# Substitutions in a nanobody against the PpiC domain of SurA

The target is the PpiC domain of the chaperone SurA from Ralstonia nicotianae.

Target sequence: VQEYNVAQILVPVAEDASAEQKAAARGKAESLLKQVQGGADFAKLARDSSGAPEAAQGGELGLRPIGRLPAQFANAVVDLKPGQVVDQVIESPAGFHVLKLVD

Starting nanobody, numbered sequentially along the chain: QVQLQESGGGLVQPGGSLRLSCAASGSISRINLMGWYRQPPGKQREWVATIFRDGSIFYADSVKGRFAISRDNAKNTVYLQMNDLKPEDTAVYYCNALTYRTDSWGQGTQVTVSS

The predicted pose of the binder on its target:
Amino acid sequence: VQEYNVAQILVPVAEDASAEQKAAARGKAESLLKQVQGGADFAKLARDSSGAPEAAQGGELGLRPIGRLPAQFANAVVDLKPGQVVDQVIESPAGFHVLKLVD
Amino acid sequence: QVQLQESGGGLVQPGGSLRLSCAASGSISRINLMGWYRQPPGKQREWVATIFRDGSIFYADSVKGRFAISRDNAKNTVYLQMNDLKPEDTAVYYCNALTYRTDSWGQGTQVTVSS
């Protein structure tokens, strides 16, 4: 069974936030995505900026089979190679995510 | 749990200024962002400003240039400096904190802008 180590940076926003508030959070996530695409250290950005529990671990979720990933993450990373960043911000009920396939 | 205590509201003339404070206590190491909302009379609560753990700051368009959010990490306190106040800024102002899974809210402080 193939395993994936996905890392995330979460910009949190309440699910019931207004459209204006969500637009601000999406913009912050898009800025972080551009930084990573420009060569910024993903793990450092996750430690500094991510609102997810694994922020201290550089955003890494750890190796797991694709069926153990949230479906949105699995769908976004399945065709990536190790080291690649998903090229768009992913929205979930918890907020906006920048995702990377680490292994 | 995070507990939030607002202060600094009051009555002010148009064009005046007020500074709101929100002191956070409890499980404060898990706070990802803090912010301010307001509820004008007879209207739904609306977002005003947010400051993220990393220091990023965002404002609703209606207050940009007039309001400034700031944070004192040593005191676990967030401030909202409100300048050039207008009657439409009249509202109960609420402090909010978001951890990964939980919103926490203060009880609110009244701001009234009237001649």

All structures here were generated by a model, and their binding effects were predicted from those interfaces rather than measured.

## Round 1: Thr50→Ala

Thr50→Ala, in the nanobody's CDR2, was predicted to weaken binding. Threonine had only grazed the target's Gln21, and the smaller alanine made no consistent contact. Even that marginal touch may have been useful, or threonine may have supported neighbouring side chains. The starting design remained the parent, the best design so far and the basis for the next substitution.

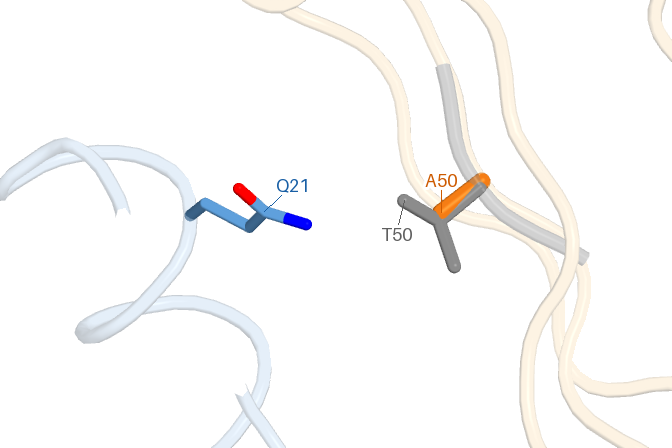
Thr50→Ala beside the target's Gln21, with the old side chain in gray, the new one in orange and target residues in blue. Throughout, dashed lines are the polar contacts of just the one model drawn; the discussion ignores those that don't recur across predictions.

## Round 2: Ser56→Trp

Ser56→Trp, also in CDR2, was predicted to strengthen binding. Serine had hydrogen-bonded to the target's Lys28 and rested against it. Tryptophan gave up the bond but lay against both Lys28 and Ser31, on a target helix. A lysine offers a long hydrocarbon stem as well as a charged tip, and covering more of this surface with a broad ring probably outweighed the lost bond. This variant became the parent.

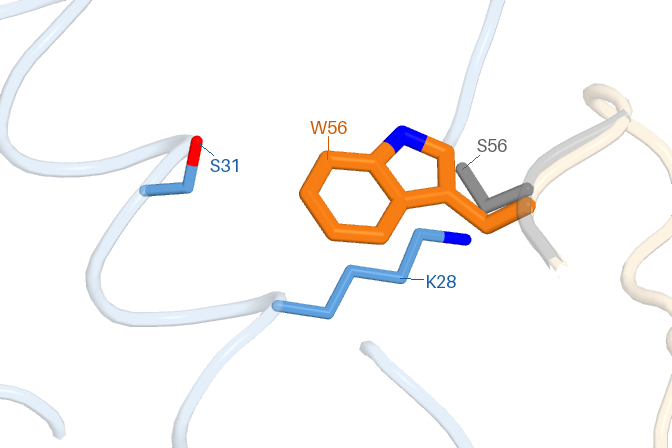
Ser56→Trp with the target's Lys28 and Ser31.

## Round 3: Leu98→Asn

In CDR3, Leu98→Asn was predicted to weaken binding sharply. Leucine had nestled against the target's Pro12 and Val13, whereas the variant could not be docked with confidence. Both target residues are nonpolar, so a polar amide would probably shed water there without finding good replacement partners. Leu98 stayed.

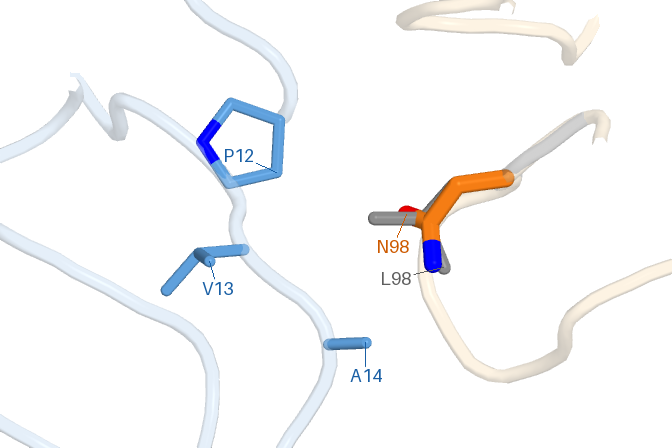
Leu98→Asn overlaid on the parent's pose, with the target's Pro12, Val13 and Ala14.

## Round 4: Arg53→Tyr

Predicted binding weakened greatly with Arg53→Tyr in CDR2. Arginine had formed a hydrogen bond to the backbone of the target's Ser50, in a loop, and with tyrosine no reliable complex emerged. A long, flexible side chain tipped with hydrogen-bond donors is well suited to reaching a backbone carbonyl, which a stiff ring may have been unable to do. The parent was unchanged.

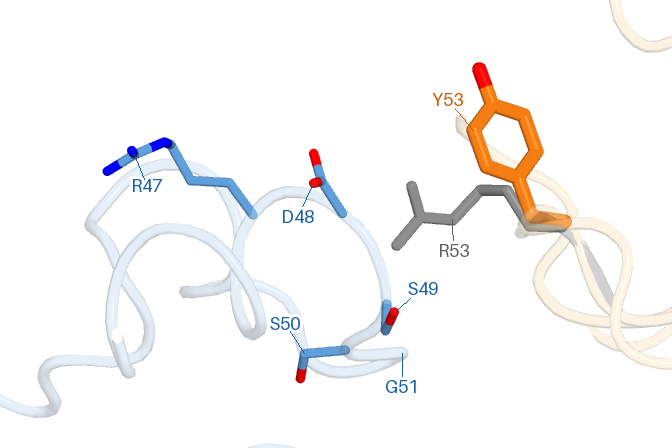
Arg53→Tyr with the target's Arg47, Asp48, Ser49, Ser50 and Gly51.

## Round 5: Asn32→Leu

The CDR1 substitution Asn32→Leu was also predicted to weaken binding severely. Asparagine had sat against the target's Pro12 and Gly51 and hydrogen-bonded to the Gly51 backbone. The leucine variant had no dependable placement. Leucine is similar in size but its side chain cannot form hydrogen bonds, which suggests that this position needed polarity as well as fit. Asn32 was retained.

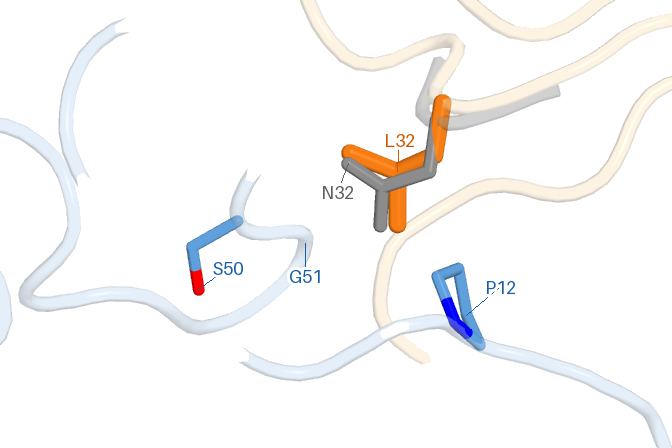
Asn32→Leu with the target's Pro12, Ser50 and Gly51.

## Round 6: Tyr100→Phe

Tyr100→Phe, in CDR3, was predicted to weaken binding. Both rings lay against the target's Leu10, Ala52 and Pro53, so the contacts did not explain the difference. The only group removed was the hydroxyl, which may have helped through solvation or the shape of the loop. Tyrosine stayed in the parent.

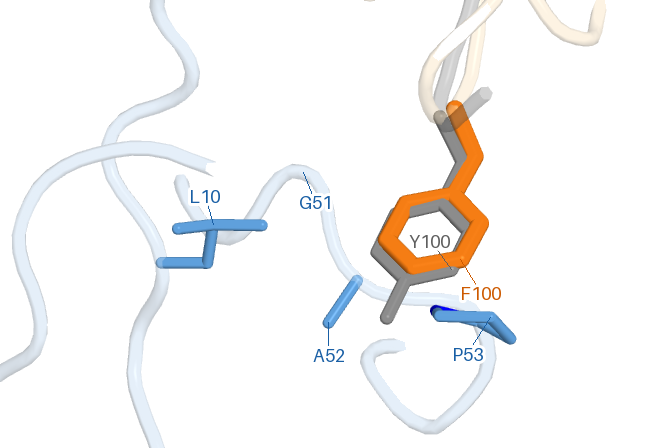
Tyr100→Phe with the target's Leu10, Gly51, Ala52 and Pro53.

## Round 7: Phe52→Ile

A large weakening of binding was predicted for Phe52→Ile in CDR2. Phenylalanine had bridged the target's Val11 and Pro12, on a strand, and Lys28, on a helix. With isoleucine, the nanobody's position became uncertain. Hydrophobicity alone was apparently insufficient, perhaps because a shorter, branched side chain could not span the gap as a flat ring did. The variant was dropped.

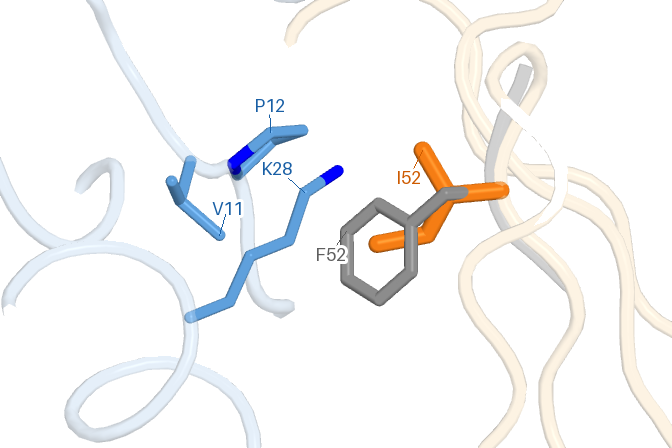
Phe52→Ile overlaid on the parent's pose, with the target's Val11, Pro12 and Lys28.

## Round 8: Asp54→Leu + Tyr59→Trp

Together, the CDR2 substitutions Asp54→Leu + Tyr59→Trp were predicted to weaken binding greatly. Asp54 had made a salt bridge with the target's Lys28 and had both touched and hydrogen-bonded to its Ser49, while Tyr59 only brushed the target's Glu20. The double variant yielded no trustworthy arrangement. Losing the carboxylate was a plausible cause, but this round could not separate that from the added bulk at position 59. Neither substitution was kept.

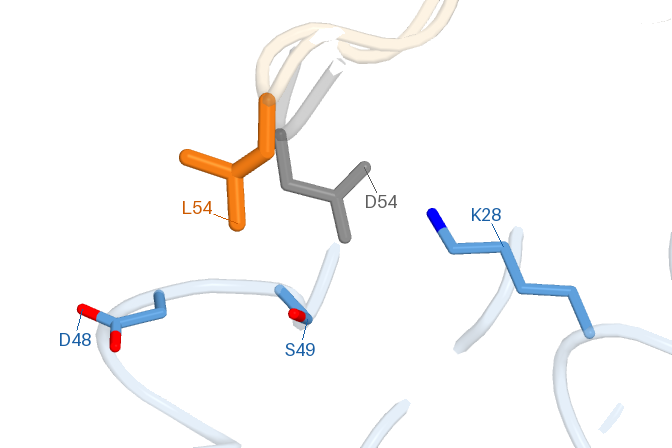
Asp54→Leu overlaid on the parent's pose, with the target's Lys28, Asp48 and Ser49.

## Round 9: Phe52→Thr

Phe52→Thr was predicted to make binding far weaker. The CDR2 ring that had joined the target's Val11, Pro12 and Lys28 gave way to a small polar side chain, and the modelled complex was unreliable. Threonine and isoleucine differ in polarity, but both are branched and shorter than phenylalanine, pointing to reach and shape as the likely requirement. The parent kept its ring.

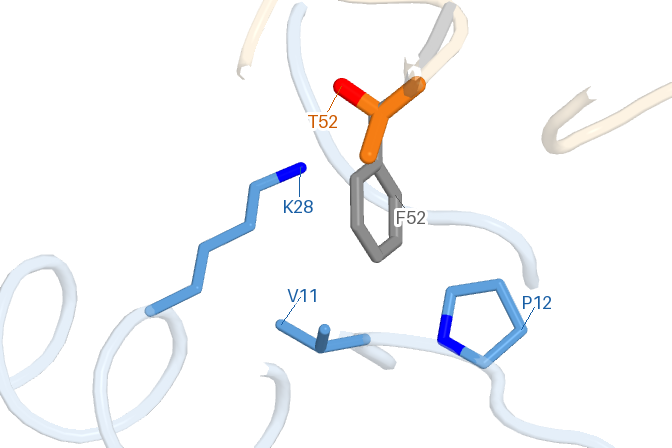
Phe52→Thr overlaid on the parent's pose, with the target's Val11, Pro12 and Lys28.

## Round 10: Phe58→Met

With Phe58→Met in CDR2, binding was predicted to strengthen. Phenylalanine had leaned on the target's Ala24 and Lys28, whereas methionine settled against Ala24 and Ala25. Elsewhere, the nanobody's framework Tyr37 lost its packing against the target's Gln21. Alanines leave a shallow nonpolar surface on a helix, and a flexible methionine may have followed it more closely than a rigid ring could. Met58 joined Trp56 in the new parent.

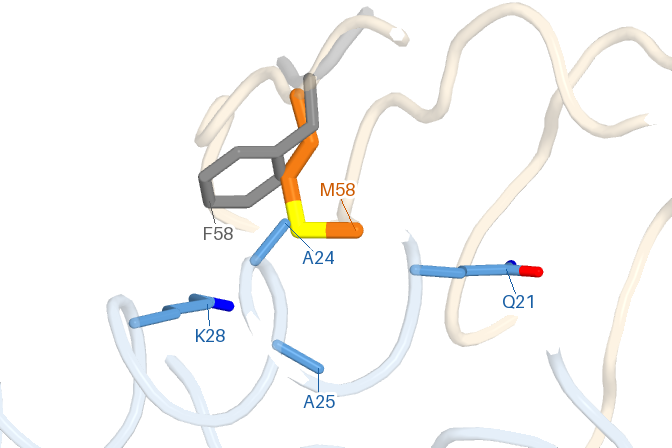
Phe58→Met with the target's Gln21, Ala24, Ala25 and Lys28.

## Round 11: Leu33→Tyr + Phe52→Tyr

Leu33→Tyr + Phe52→Tyr, in CDR1 and CDR2 respectively, was predicted to strengthen binding. Leu33 had touched the target's Pro12, while Tyr33 lay against Val13 and hydrogen-bonded to the backbone of Ala14. In this parent, Phe52 had packed against the target's Val11 and Lys28. Tyr52 kept those contacts, added Pro12 and formed a hydrogen bond to its backbone. Meanwhile, the nanobody's Tyr100 lost contact with the target's Leu10.

Tyrosine seemed to suit this stretch because it could cover nonpolar side chains while bonding to exposed backbone. The gain belonged to the pair, since neither substitution was tested alone, and both were carried forward.

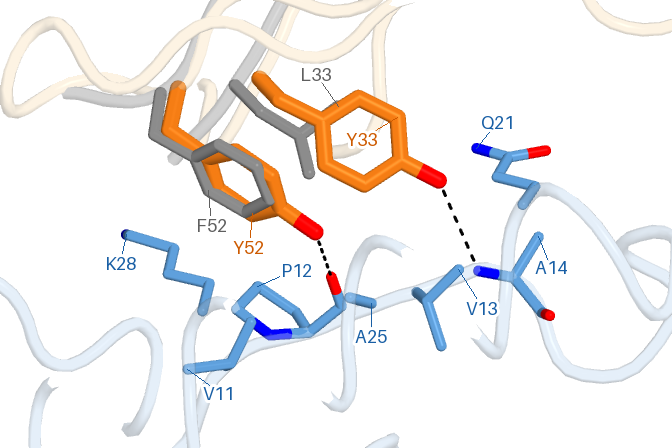
Leu33→Tyr + Phe52→Tyr with the target's Val11, Pro12, Val13, Ala14, Gln21, Ala25 and Lys28.

## Round 12: Tyr33→Ile

Tyr33→Ile, in CDR1, was predicted to weaken binding substantially. Isoleucine touched the target's Pro12, as leucine once had, but lost tyrosine's contact with Val13 and its bond to the Ala14 backbone.

Other contacts shifted too. The nanobody's Arg53 gained a bond to the backbone of the target's Arg47, its Tyr100 returned to the target's Leu10, and its Asp103 no longer sat near the target's like-charged Asp16. Its Trp47, however, left the target's Ala24. The apparent gains did not compensate, suggesting that Tyr33 mattered when Tyr52 was present. The parent kept both tyrosines.

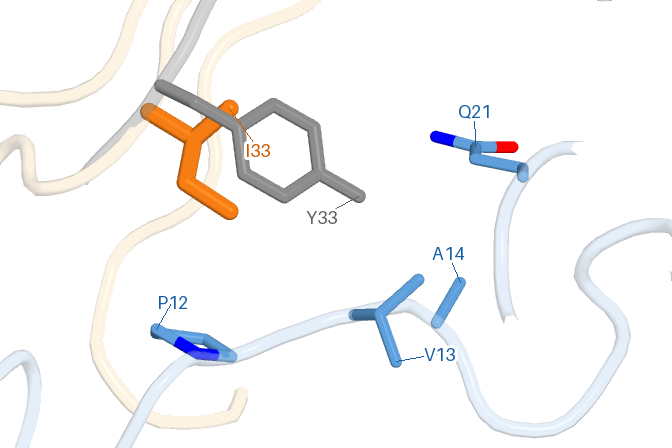
Tyr33→Ile with the target's Pro12, Val13, Ala14 and Gln21.

## Round 13: Leu98→Thr

For Leu98→Thr in CDR3, the prediction was much weaker binding. Leucine had still covered the target's Pro12 and Val13, and the threonine variant found no convincing docking position. Like asparagine, threonine is smaller and more polar than leucine, so both results were consistent with a need for nonpolar bulk here. The substitution was rejected.

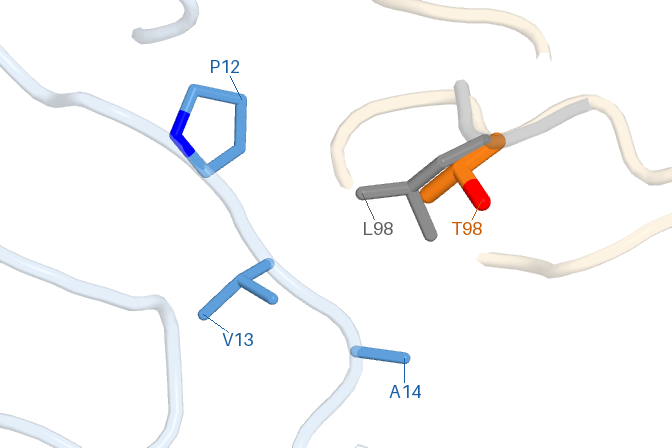
Leu98→Thr overlaid on the parent's pose, with the target's Pro12, Val13 and Ala14.

## Round 14: Tyr100→Lys

Tyr100→Lys was predicted to weaken binding markedly. By this stage the CDR3 tyrosine rested only on the target's Pro53, yet replacing it left the complex poorly defined. Aromatic rings stack well on proline, and a flexible, charged lysine probably offered no equivalent face. Tyr100 remained.

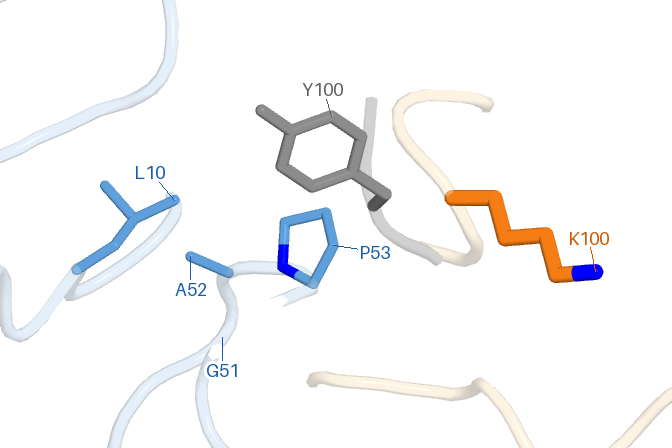
Tyr100→Lys overlaid on the parent's pose, with the target's Leu10, Gly51, Ala52 and Pro53.

## Round 15: Asp54→Gln

Binding was predicted to weaken steeply with Asp54→Gln in CDR2. Aspartate had paired with the target's Lys28 and bonded to Ser49, and no binding mode could be assigned confidently with glutamine. Glutamine can form hydrogen bonds but is neutral and longer, so charge, length or both probably mattered. This single substitution also showed that replacing Asp54 could be costly without any change at position 59. The parent stood.

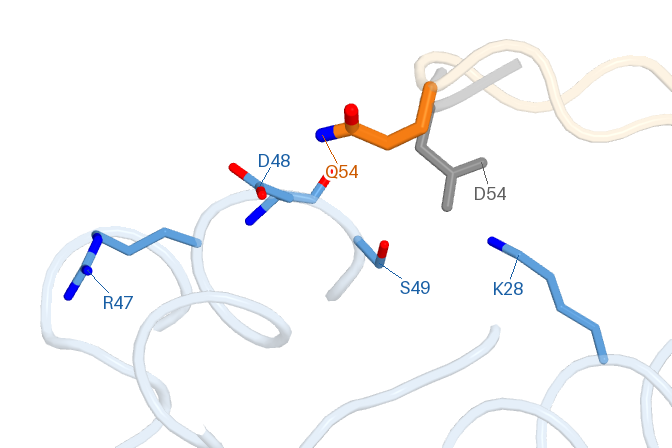
Asp54→Gln overlaid on the parent's pose, with the target's Lys28, Arg47, Asp48 and Ser49.

## Round 16: Tyr100→Asp

Tyr100→Asp, in CDR3, was predicted to weaken binding drastically. The ring against the target's Pro53 was gone, and the variant could not be placed reliably. Side chains of either charge had now fared much worse than tyrosine, while phenylalanine had cost less in an earlier parent. That pattern suggested that an uncharged ring mattered most, with the hydroxyl adding something further. Aspartate was not adopted.

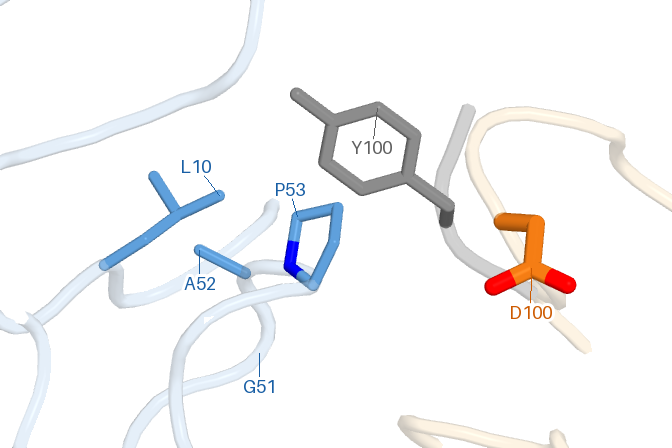
Tyr100→Asp overlaid on the parent's pose, with the target's Leu10, Gly51, Ala52 and Pro53.

## The final design

The best design overall came from round 11 and carried Leu33→Tyr + Phe52→Tyr + Ser56→Trp + Phe58→Met. It was predicted to bind far more strongly than the starting nanobody, and its interface was modelled with confidence.

Final sequence: QVQLQESGGGLVQPGGSLRLSCAASGSISRINYMGWYRQPPGKQREWVATIYRDGWIMYADSVKGRFAISRDNAKNTVYLQMNDLKPEDTAVYYCNALTYRTDSWGQGTQVTVSS

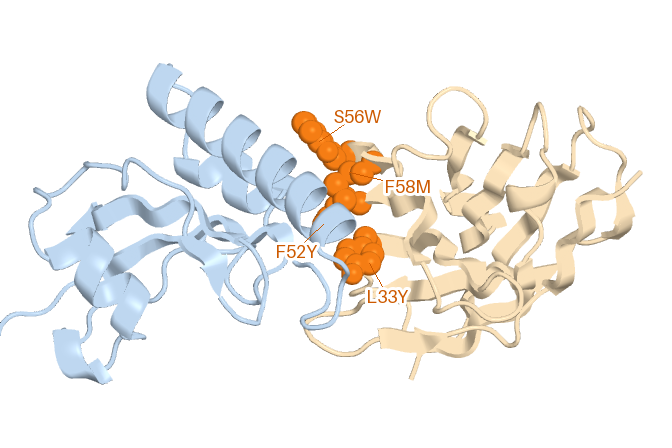
The whole final complex, with the target in pale blue, the nanobody in pale orange and the side chains that differ from the start as orange spheres.

## What the target wants from a binder

Along the target's stretch from Val11 to Ala14, the predictions favored nonpolar cover combined with backbone hydrogen bonds, supplied by the nanobody's Tyr33, Tyr52 and Leu98. On the helix bearing Ala24, Ala25, Lys28 and Ser31, they favored a flexible Met58 over the alanines, a broad Trp56 against the lysine and a short, acidic Asp54 to meet its charge. At the target's loop from Ser50 to Pro53, they favored Asn32 and Arg53 as backbone partners and the ring of Tyr100 against the proline.

The nanobody's framework Tyr37, Trp47 and Asp61 also met the target around Glu20 and Gln21, and its CDR3 Arg101 touched the target's Ala94, but these positions were never varied. Whether relieving the like-charge approaches of the nanobody's Asp61 and Asp103 to the target's Glu20 and Asp16 would help remained open.

The predictions argued against short, branched side chains at binder positions 33 and 52, small polar ones at 98, charged ones at 100 and trimming Thr50 to alanine. They also disfavored replacing the hydrogen-bonding Asn32 or Arg53 with more hydrophobic residues, or giving up the carboxylate of Asp54.